User: The target is glycine cleavage system protein H from Lapidilactobacillus, possibly one domain of it.
Target sequence: MTEQTYFWQEKMANGQIKLGLNQSAREELGQVKYAELPQVDQKLAIGDTLLAVEAQKMVQDLPTPIAGRIVATHEALTTTPELLDTDDDQENWIAIVDQD
Starting binder sequence: NEEEEEEKEIEKEIEKIQEKFLDLASIVREYLPEERKEFKKSFKNLYKILEEVEKDIKNIKEAKKLLKEAMKFIKKLMKKYKKKVKKKLKKLQ

Computed backbone of the complex, before any changes:
């Protein structure tokens, strides 16, 4: 059995975790047309929605792989969701999470 | 060749269907949030049909049959949701 993951994770120098859309997710979703971000300061448990997408191949709420408080979001995704289609972590990142 | 041209026509139709579903997704999100759960099921079911078409695109006859059924399904949903939106907007007057 294979666990489906949608996000890459990057541990930052201050210990917070940056999350973005991985290549497997981009291939599975197709072009993203609408994205809905969590709110800054929102606390997420594993399984809670990190990113809701409407894409060429899928309409789905994508669950967070980690629990924590949302410290920052990539707000540009609300107006320019196609940034998620790129293979550039500086463009396809979604949120920064504080697990403390 | 003729088979390649038929496959390109099928791919074009798949894209058209996907665009129509995304249009419906925005309508449901904006006007009918209470229908979102059922709409997501419909999207998932339709995508399974489109996957089948892609897997066996060389079977032109079967692929075209499946696309026709998918298009019929979408048109039904479009009619249903447009009617519901119209009713909802009349209530606000």
């Amino acid at each position: 059995m294979t666990e489906q993951t949608y996000f890459w994770q990057e541990k930052m120098a201050n210990g917070q975790i940056k999350l973005g859309l991985n290549q497997s997710a981009r291939e599975e979703l197709g072009q993203v047309k609408y994205a809905e971000l969590p709110q800054v300061d929102q606390k997420l448990a594993i399984g809670d929605t990190l990113l809701a997408v409407e894409a060429q191949k899928m309409v789905q709420d994508l669950p967070t792989p980690i629990a924590g408080r949302i410290v920052a979001t990539h707000e540009a995704l609300t107006t320019t969701p196609e940034l998620l289609d790129t293979d550039d972590d500086q463009e396809n990142w979604i949120a920064i999470v504080d697990q403390d | 060749n003729e088979e390649e041209e038929e496959e390109k026509e099928i791919e074009k139709e798949i894209e058209k269907i996907q665009e129509k579903f995304l249009d419906l997704a925005s309508i449901v999100r904006e006007y009918l949030p209470e229908e979102r759960k059922e709409f997501k099921k419909s999207f998932k079911n339709l995508y399974k049909i489109l996957e089948e078409v892609e897997k066996d695109i060389k079977n032109i006859k079967e692929a075209k049959k499946l696309l026709k059924e998918a298009m019929k399904f979408i048109k039904k949903l479009m009619k249903k949701y447009k009617k519901k939106v119209k009713k909802k907007l009349k209530k606000l007057q």
Structures and binding outcomes here are all computed estimates, and none has been measured. The starting design is the first running best. Tell me whether the Q18→N + A25→E + R29→N variant gains or loses predicted affinity for the target.

Expert: All three residues sit on binder helix 1. Q18 H-bonds to the target's Q56, A25 packs against the target's E54, and R29 packs on Y34 and E54 while forming a salt bridge with E54. The prediction is a large loss of affinity. The variant can't be placed dependably, so there are no new contacts to read. A likely reason is charge: N29 can't form the salt bridge, and E25 brings a negative charge towards E54.

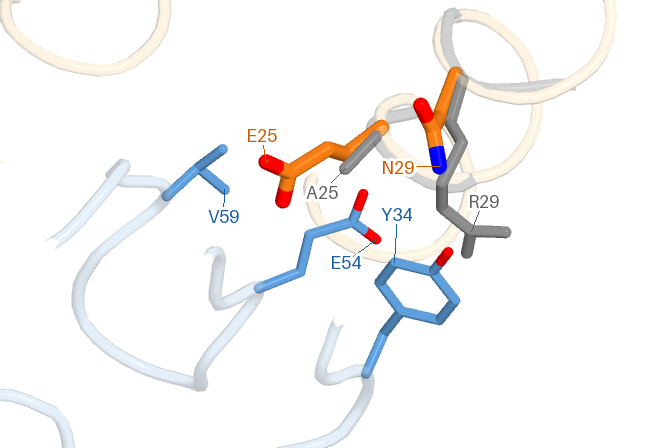
R29→N and A25→E laid onto the earlier design's pose, near target Y34, E54 and V59; old side chains are gray, new ones orange and target residues blue. Each close-up shows one of several predicted models, with close polar atoms joined by dashes; the discussion ignores those that don't recur across predictions.

User: Does R29→Y + Y47→L leave predicted binding unchanged?

Expert: R29 holds target E54 by charge and also lies on target Y34. Y47, on binder helix 2, packs on the target's K57. No, predicted binding goes down, and by a lot. No reliable pose comes out, so the contacts of Y29 and L47 are unknown. Tyrosine is large enough to cover Y34 but has no positive charge for E54, which probably hurts. The share owed to Y47→L can't be separated.

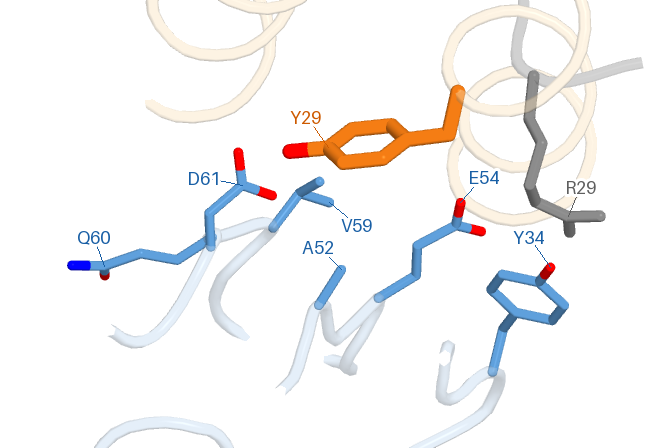
R29→Y beside target Y34, A52, E54, V59, Q60 and D61.

User: Is this binder a worse binder after E3→L + F43→S than the running best is?

Expert: E3, near the start of helix 1, has no steady contact with the target. F43, on helix 2, packs on target K57, M58 and V59. Yes, it is predicted to bind worse, a plain drop rather than a huge one. The new side chains have no trustworthy placement. Serine is small and polar, so it probably gives up much of the greasy surface that phenylalanine offered those three residues, though E3→L came along too.

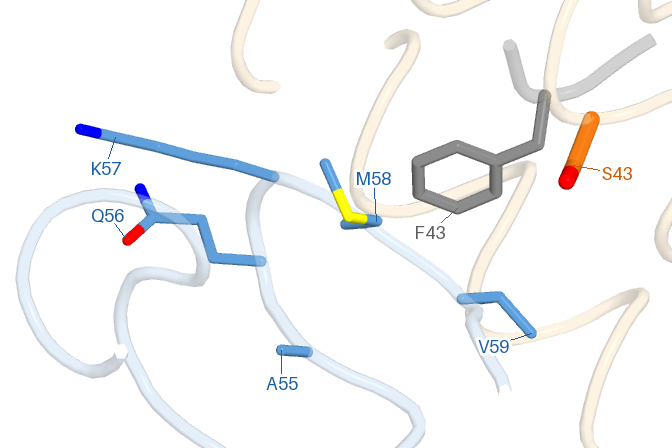
F43→S beside target A55, Q56, K57, M58 and V59.

User: Tell me whether the R29→I + R36→E variant gains or loses predicted affinity.

Expert: R29 is again the partner of target E54 and Y34. R36, at the start of helix 2, touches nothing steadily. The variant is predicted to lose affinity, by a wide margin, and its pose can't be trusted. Isoleucine is uncharged, so the E54 salt bridge has to go. E36 on the binder also adds negative charge close to an acidic stretch of the target, and the two effects can't be told apart.

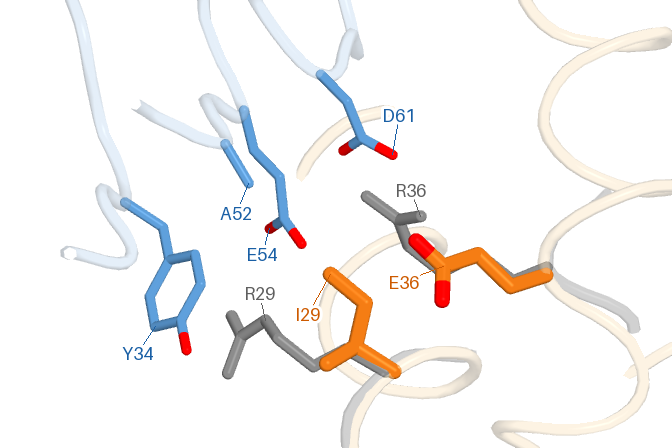
R29→I and R36→E laid onto the earlier design's pose, near target Y34, A52, E54 and D61.

User: Does L22→H + A25→K + R29→F leave predicted binding unchanged?

Expert: These are three helix 1 residues in the interface. L22 packs on target K33, E54 and A55, A25 on E54, and R29 on Y34 and E54 with its salt bridge. No, predicted binding goes down sharply, again without a dependable pose. K25 does bring a positive charge near E54, but that evidently doesn't rescue the set. Losing a greasy leucine and the arginine together is a plausible cause.

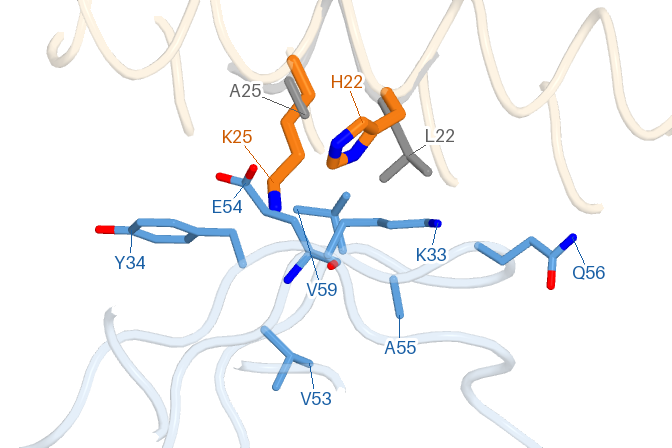
L22→H and A25→K laid onto the earlier design's pose, near target K33, Y34, V53, E54, A55, Q56 and V59.

User: Is this binder a worse binder after F21→M + K40→R + E51→K than the running best is?

Expert: F21, on helix 1, and E51, on helix 2, have no steady target contact. K40, on helix 2, forms a salt bridge with target D61. No, it is predicted to bind far better, and all three swaps carry forward in the new running best. The binder settles differently: M21 now packs on target K57, M58 and V59, while F43 keeps only V59. R40 keeps the D61 salt bridge and adds packing on V59, Q60 and D61. K51 comes only marginally near target E28. Arginine's larger head group may explain the wider contact at 40, but no swap can be credited alone.

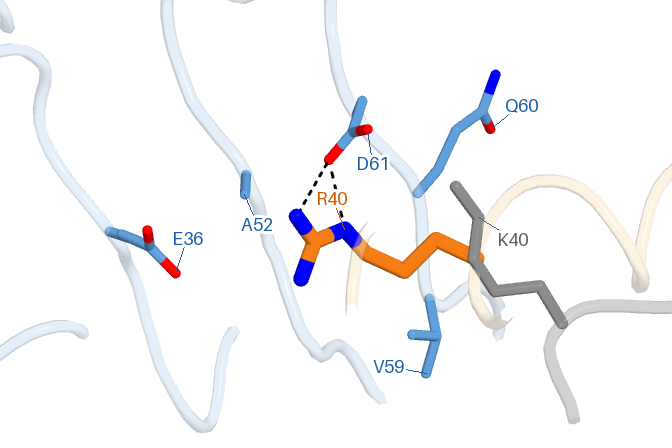
K40→R beside target E36, A52, V59, Q60 and D61.

User: Tell me whether the A25→H + F39→Y + Y47→W variant gains or loses predicted affinity.

Expert: In the new running best, A25 packs on target E54 and V59. F39, on helix 2, grazes V59. Y47 packs on M58 and H-bonds to the backbone of V59. The variant is predicted to lose affinity, by a large margin, and no firm pose emerges. Histidine and tryptophan are both bulkier than what they replace, so crowding is a fair guess, but which swap does the damage is unknown.

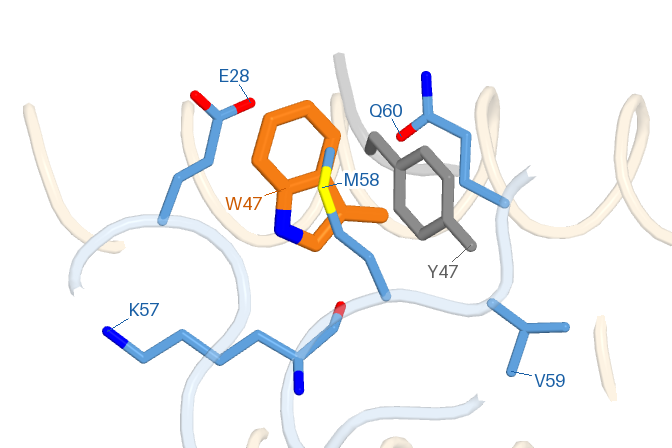
Y47→W laid onto the earlier design's pose, near target E28, K57, M58, V59 and Q60.

User: Does Y47→H + D56→N leave predicted binding unchanged?

Expert: Y47 has the M58 and V59 contacts just described. D56, near the end of helix 2, touches nothing. No, predicted binding goes down a lot. This time the pose is readable, and it has shifted. H47 packs on target K57 and H-bonds to its backbone. F43 returns to K57 and M58, while M21 leaves both and Q18 leaves K57. Histidine finds partners, then, but the shift may cost more than they return.

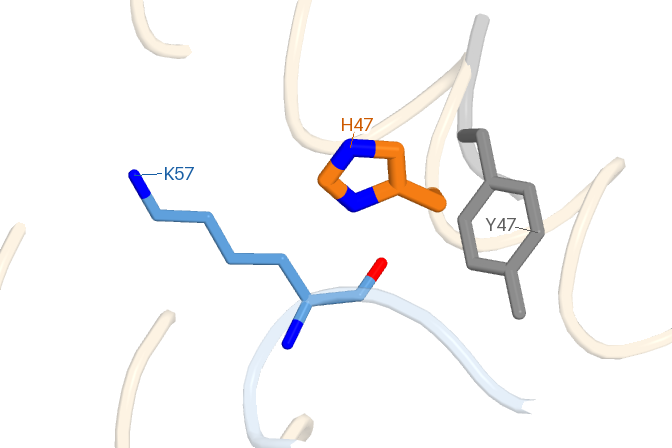
Y47→H, with the old binder laid onto the new pose, beside target K57.

User: Is this binder a worse binder after R29→E + K37→E than the running best is?

Expert: R29 still packs on target Y34 and pairs with E54. K37, on helix 2, lies at the edge of T49 and D61. Yes, it is predicted to bind far worse, with no usable pose. Both swaps turn a positive side chain negative near a target acid, so repulsion is the likely reason.

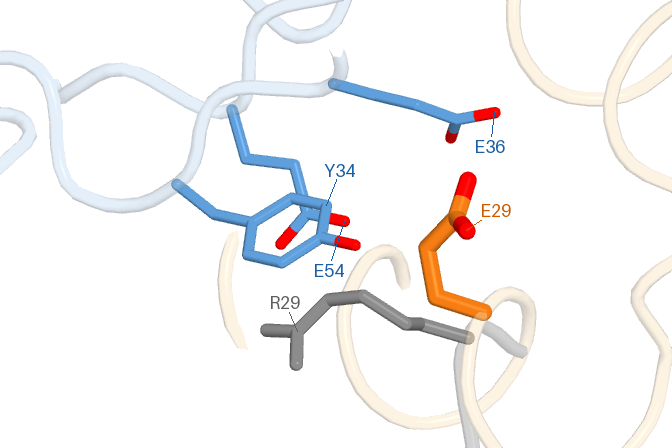
R29→E laid onto the earlier design's pose, near target Y34, E36 and E54.

User: Tell me whether the M21→L + E35→D + R36→K variant gains or loses predicted affinity.

Expert: M21 packs on target K57, M58 and V59. E35, by the turn into helix 2, has no contact, and R36 now forms a salt bridge with target E36. The variant is predicted to lose affinity, and heavily. The pose shifts, and neither L21 nor K36 keeps a steady contact. Q18 comes off K57, A25 off V59, and R29 no longer packs on E54. Leucine is greasy too, so greasiness alone doesn't seem to be enough at 21; methionine's longer, more flexible chain may matter.

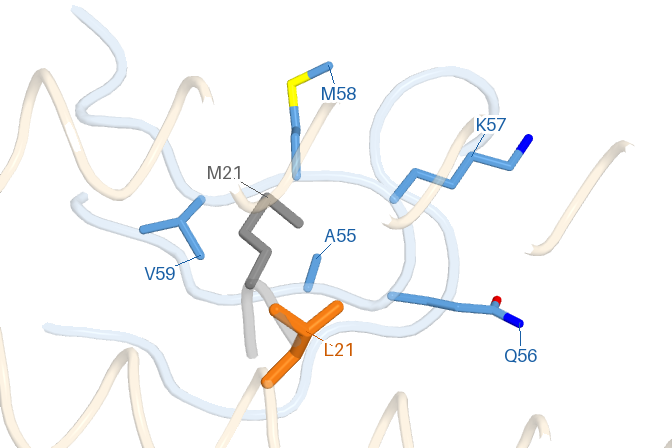
M21→L beside target A55, Q56, K57, M58 and V59.

User: Does Q18→N + R40→H leave predicted binding unchanged?

Expert: Q18 now packs on target K57. R40 packs on V59, Q60 and D61 and pairs with D61. No, predicted binding goes down by a wide margin. N18 only skims Q56 and K57. H40 still packs on V59 and D61 and H-bonds to D61, but the salt bridge is gone. Histidine is shorter than arginine and often uncharged, which would weaken its hold on an acid. R36 picks up a salt bridge with target E54, without making up the difference.

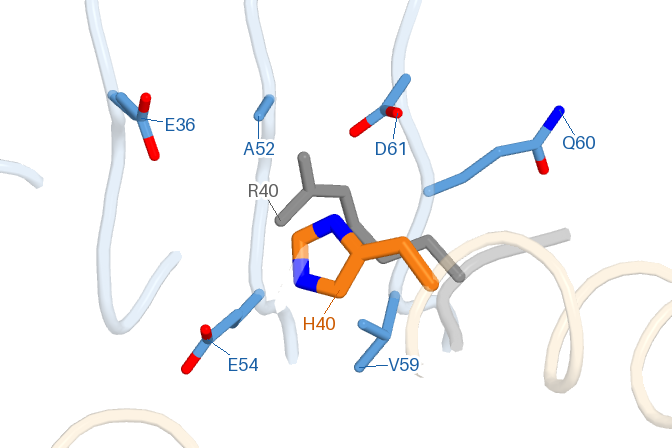
R40→H beside target E36, A52, E54, V59, Q60 and D61.

User: Is this binder a worse binder after M21→L + L50→I + I57→L than the running best is?

Expert: M21 packs on target K57, M58 and V59. L50, on helix 2, and I57, in the loop after it, don't touch the target. Yes, it is predicted to bind far worse. L21 again has no steady contact, and R40 stops packing on Q60 and D61. F43 regains M58 and Y47 regains K57. The lost methionine contacts are the likeliest cause, although the other two swaps could disturb the binder's own packing.

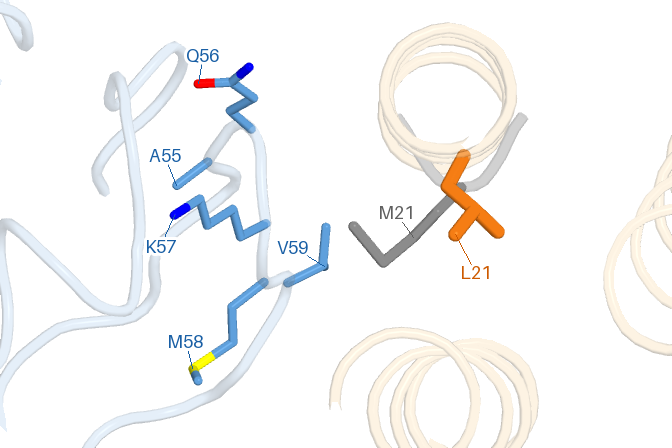
M21→L beside target A55, Q56, K57, M58 and V59.

User: Tell me whether the S26→A + F43→G variant gains or loses predicted affinity.

Expert: S26, on helix 1, just brushes target E54. F43 now packs only on V59. The variant is predicted to gain affinity, a clear step though not a huge one, and both swaps carry forward. G43 hardly meets V59 and Q60, and M21 gives up K57 and M58. In exchange, L22 packs on K33, and R40 packs on A52 and gains a second salt bridge, with target E36. Removing the large ring may have given R40 that room, but S26→A is not ruled out as a contributor.

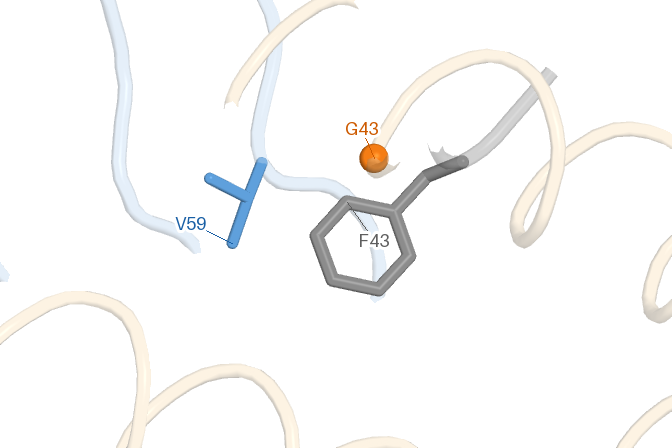
F43→G beside target V59.

User: Does Q18→M + A26→V + R40→A leave predicted binding unchanged?

Expert: Q18 packs on target K57, and A26 only brushes E54. R40 packs on A52, Q60 and D61 and pairs with both E36 and D61. No, predicted binding goes down, by a plain amount. M18 reaches more of the target, packing on Q56, K57 and M58, but A40 keeps only some packing on D61. Alanine has no charge to offer, so the lost salt bridges probably outweigh the gain at 18, even with R36 now pairing with D61.

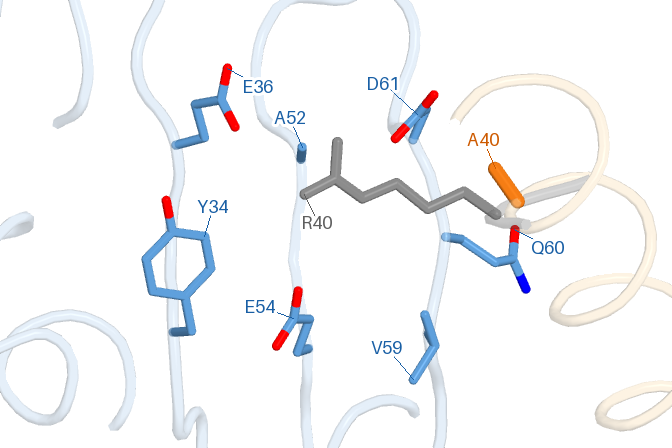
R40→A beside target Y34, E36, A52, E54, V59, Q60 and D61.

User: Is this binder a worse binder after A25→V + R29→K than the running best is?

Expert: A25 packs on target E54 and V59, and R29 on Y34 and E54 with its salt bridge. Yes, it is predicted to bind worse, plainly but not drastically. The pose shifts. K29 keeps Y34 but loses E54, which R36 picks up instead. V25 packs on K33 and E54, while M21 leaves V59 and Q18 leaves K57. Lysine has the right charge, so charge alone doesn't seem to secure E54 from position 29. The bulkier V25 may add to the shift.

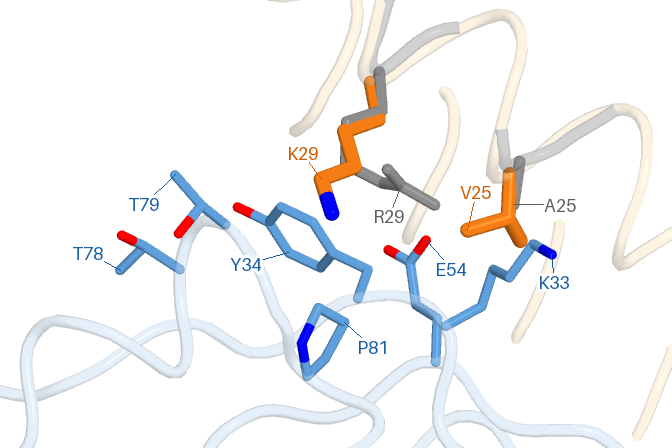
R29→K and A25→V, with the old binder laid onto the new pose, near target K33, Y34 and E54.

User: Tell me whether the A25→H + R36→I variant gains or loses predicted affinity.

Expert: A25 has the same E54 and V59 contacts, and R36 pairs with target E36. The variant is predicted to lose a great deal of affinity. H25 still packs on E54 and V59, so its own contacts don't explain the fall. I36 touches nothing, M21 and F39 come off V59, and R40 leaves A52. A bulky ring at 25 may be pushing its neighbours away, but the contacts don't settle it.

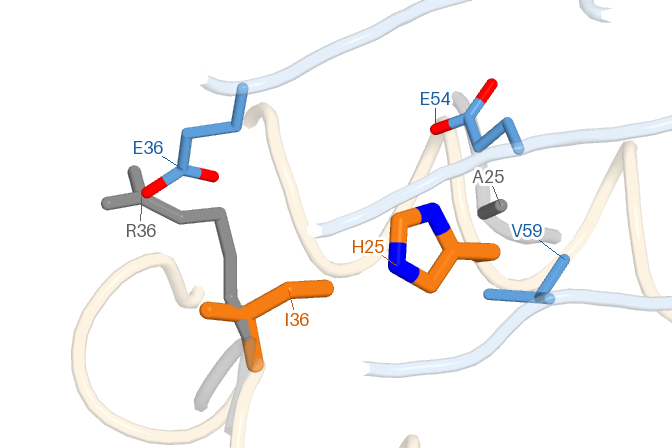
A25→H and R36→I beside target E36, E54 and V59.

User: Does Q18→L + A25→V leave predicted binding unchanged?

Expert: Q18 packs on target K57, and A25 on E54 and V59. No, predicted binding goes down sharply. Yet L18 and V25 keep exactly those contacts. The losses are next door: M21 leaves V59, and L22 leaves K33 and E54. Extra bulk on helix 1 could be the reason, but that is only a guess.

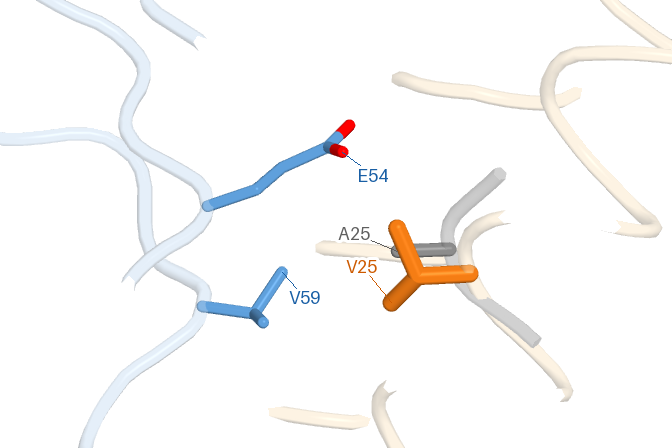
A25→V beside target E54 and V59.

User: Is this binder a worse binder after R36→A + Y47→H than the running best is?

Expert: R36 pairs with target E36. Y47 packs on M58 and H-bonds to target E28. No, it is predicted to bind better, by a clear margin, and both swaps carry forward. A36 touches nothing. H47 keeps the E28 H-bond and M58, packs on E28 as well, and H-bonds to the backbone of K57. K37 now H-bonds to T49 and pairs with D61, and R40 regains V59 while losing E36. Histidine's compact polar ring seems to suit this spot here, yet the same swap sat in a much weaker variant earlier, alongside D56→N and with F43 still present. Its value seems to depend on its surroundings.

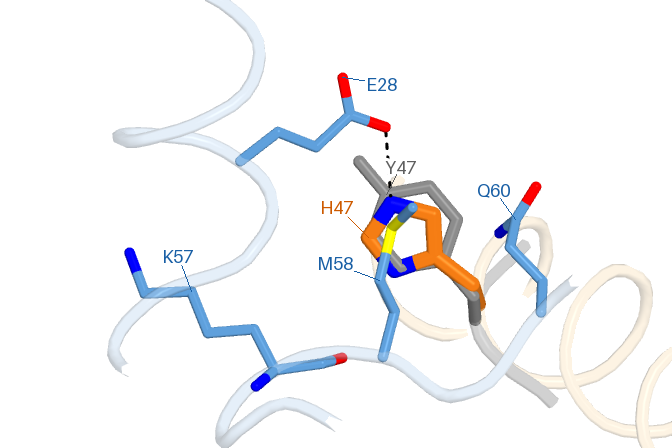
Y47→H beside target E28, K57, M58 and Q60.

User: Tell me whether the K55→R + K83→P variant gains or loses predicted affinity.

Expert: K55, late in helix 2, and K83, on helix 3, have no steady target contact. Neither; predicted affinity is about the same, and the running best stays as it was. R55 and P83 don't touch the target either, which fits the flat result. Proline often disturbs helices, but no cost to binding shows here.

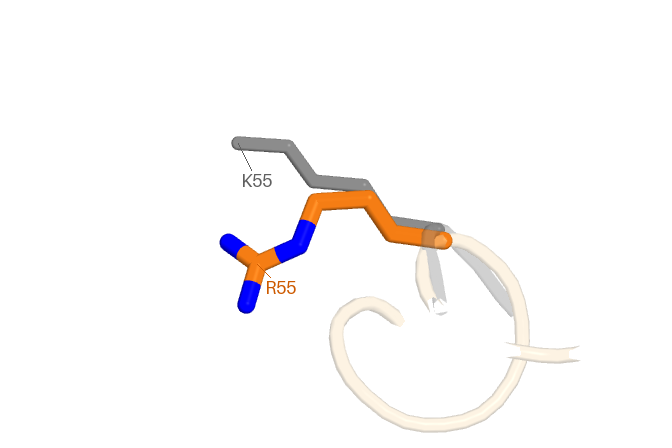
K55→R, with no target residue close enough to be drawn.

User: Which design finishes on top?

Expert: The one carrying F21→M, S26→A, R36→A, K40→R, F43→G, Y47→H and E51→K. It is predicted to bind far better than the starting design, with a confidently modelled interface.
Final binder sequence: NEEEEEEKEIEKEIEKIQEKMLDLAAIVREYLPEEAKEFRKSGKNLHKILKEVEKDIKNIKEAKKLLKEAMKFIKKLMKKYKKKVKKKLKKLQ

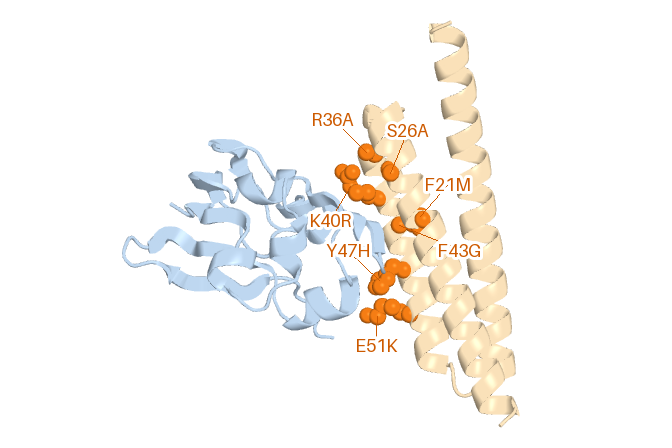
The whole final complex, with the target in pale blue, the binder in pale orange and the side chains that differ from the start as orange spheres.

User: So what does this target want from a binder?

Expert: The predictions favor positive side chains facing the target's acids, with compact or greasy ones between them. On helix 1, R29 is the clearest anchor: it covers Y34 and pairs with E54, and every variant that replaced it fell, even the one with lysine, though always alongside other swaps. Position 25 favors small alanine; glutamate, lysine, histidine and valine all appeared in weaker variants. M21 and L22 supply greasy contact around V59, A55 and K33. Leucine at 21 lost its contacts both times, and histidine at 22 was tried only in a group. Q18 rests on K57, and none of its replacements came out ahead, even those that kept or widened that contact.

On helix 2, position 40 favors arginine, which pairs with D61 and packs on A52, V59 and Q60; the variants with histidine or alanine there fell. K37 also pairs with D61, and K51 with E28. H47 links E28, M58 and K57, but its benefit depends on context. So does position 43: serine accompanied a loss in the starting design, while glycine accompanied a gain once M21 was in place.

What to avoid is negative charge facing E28, E36, E54 or D61, and added bulk at 25. Contact counts alone are a poor guide too, since some variants kept their local contacts and were still predicted to bind much worse. Most swaps came in groups, so these are leanings to test, not rules.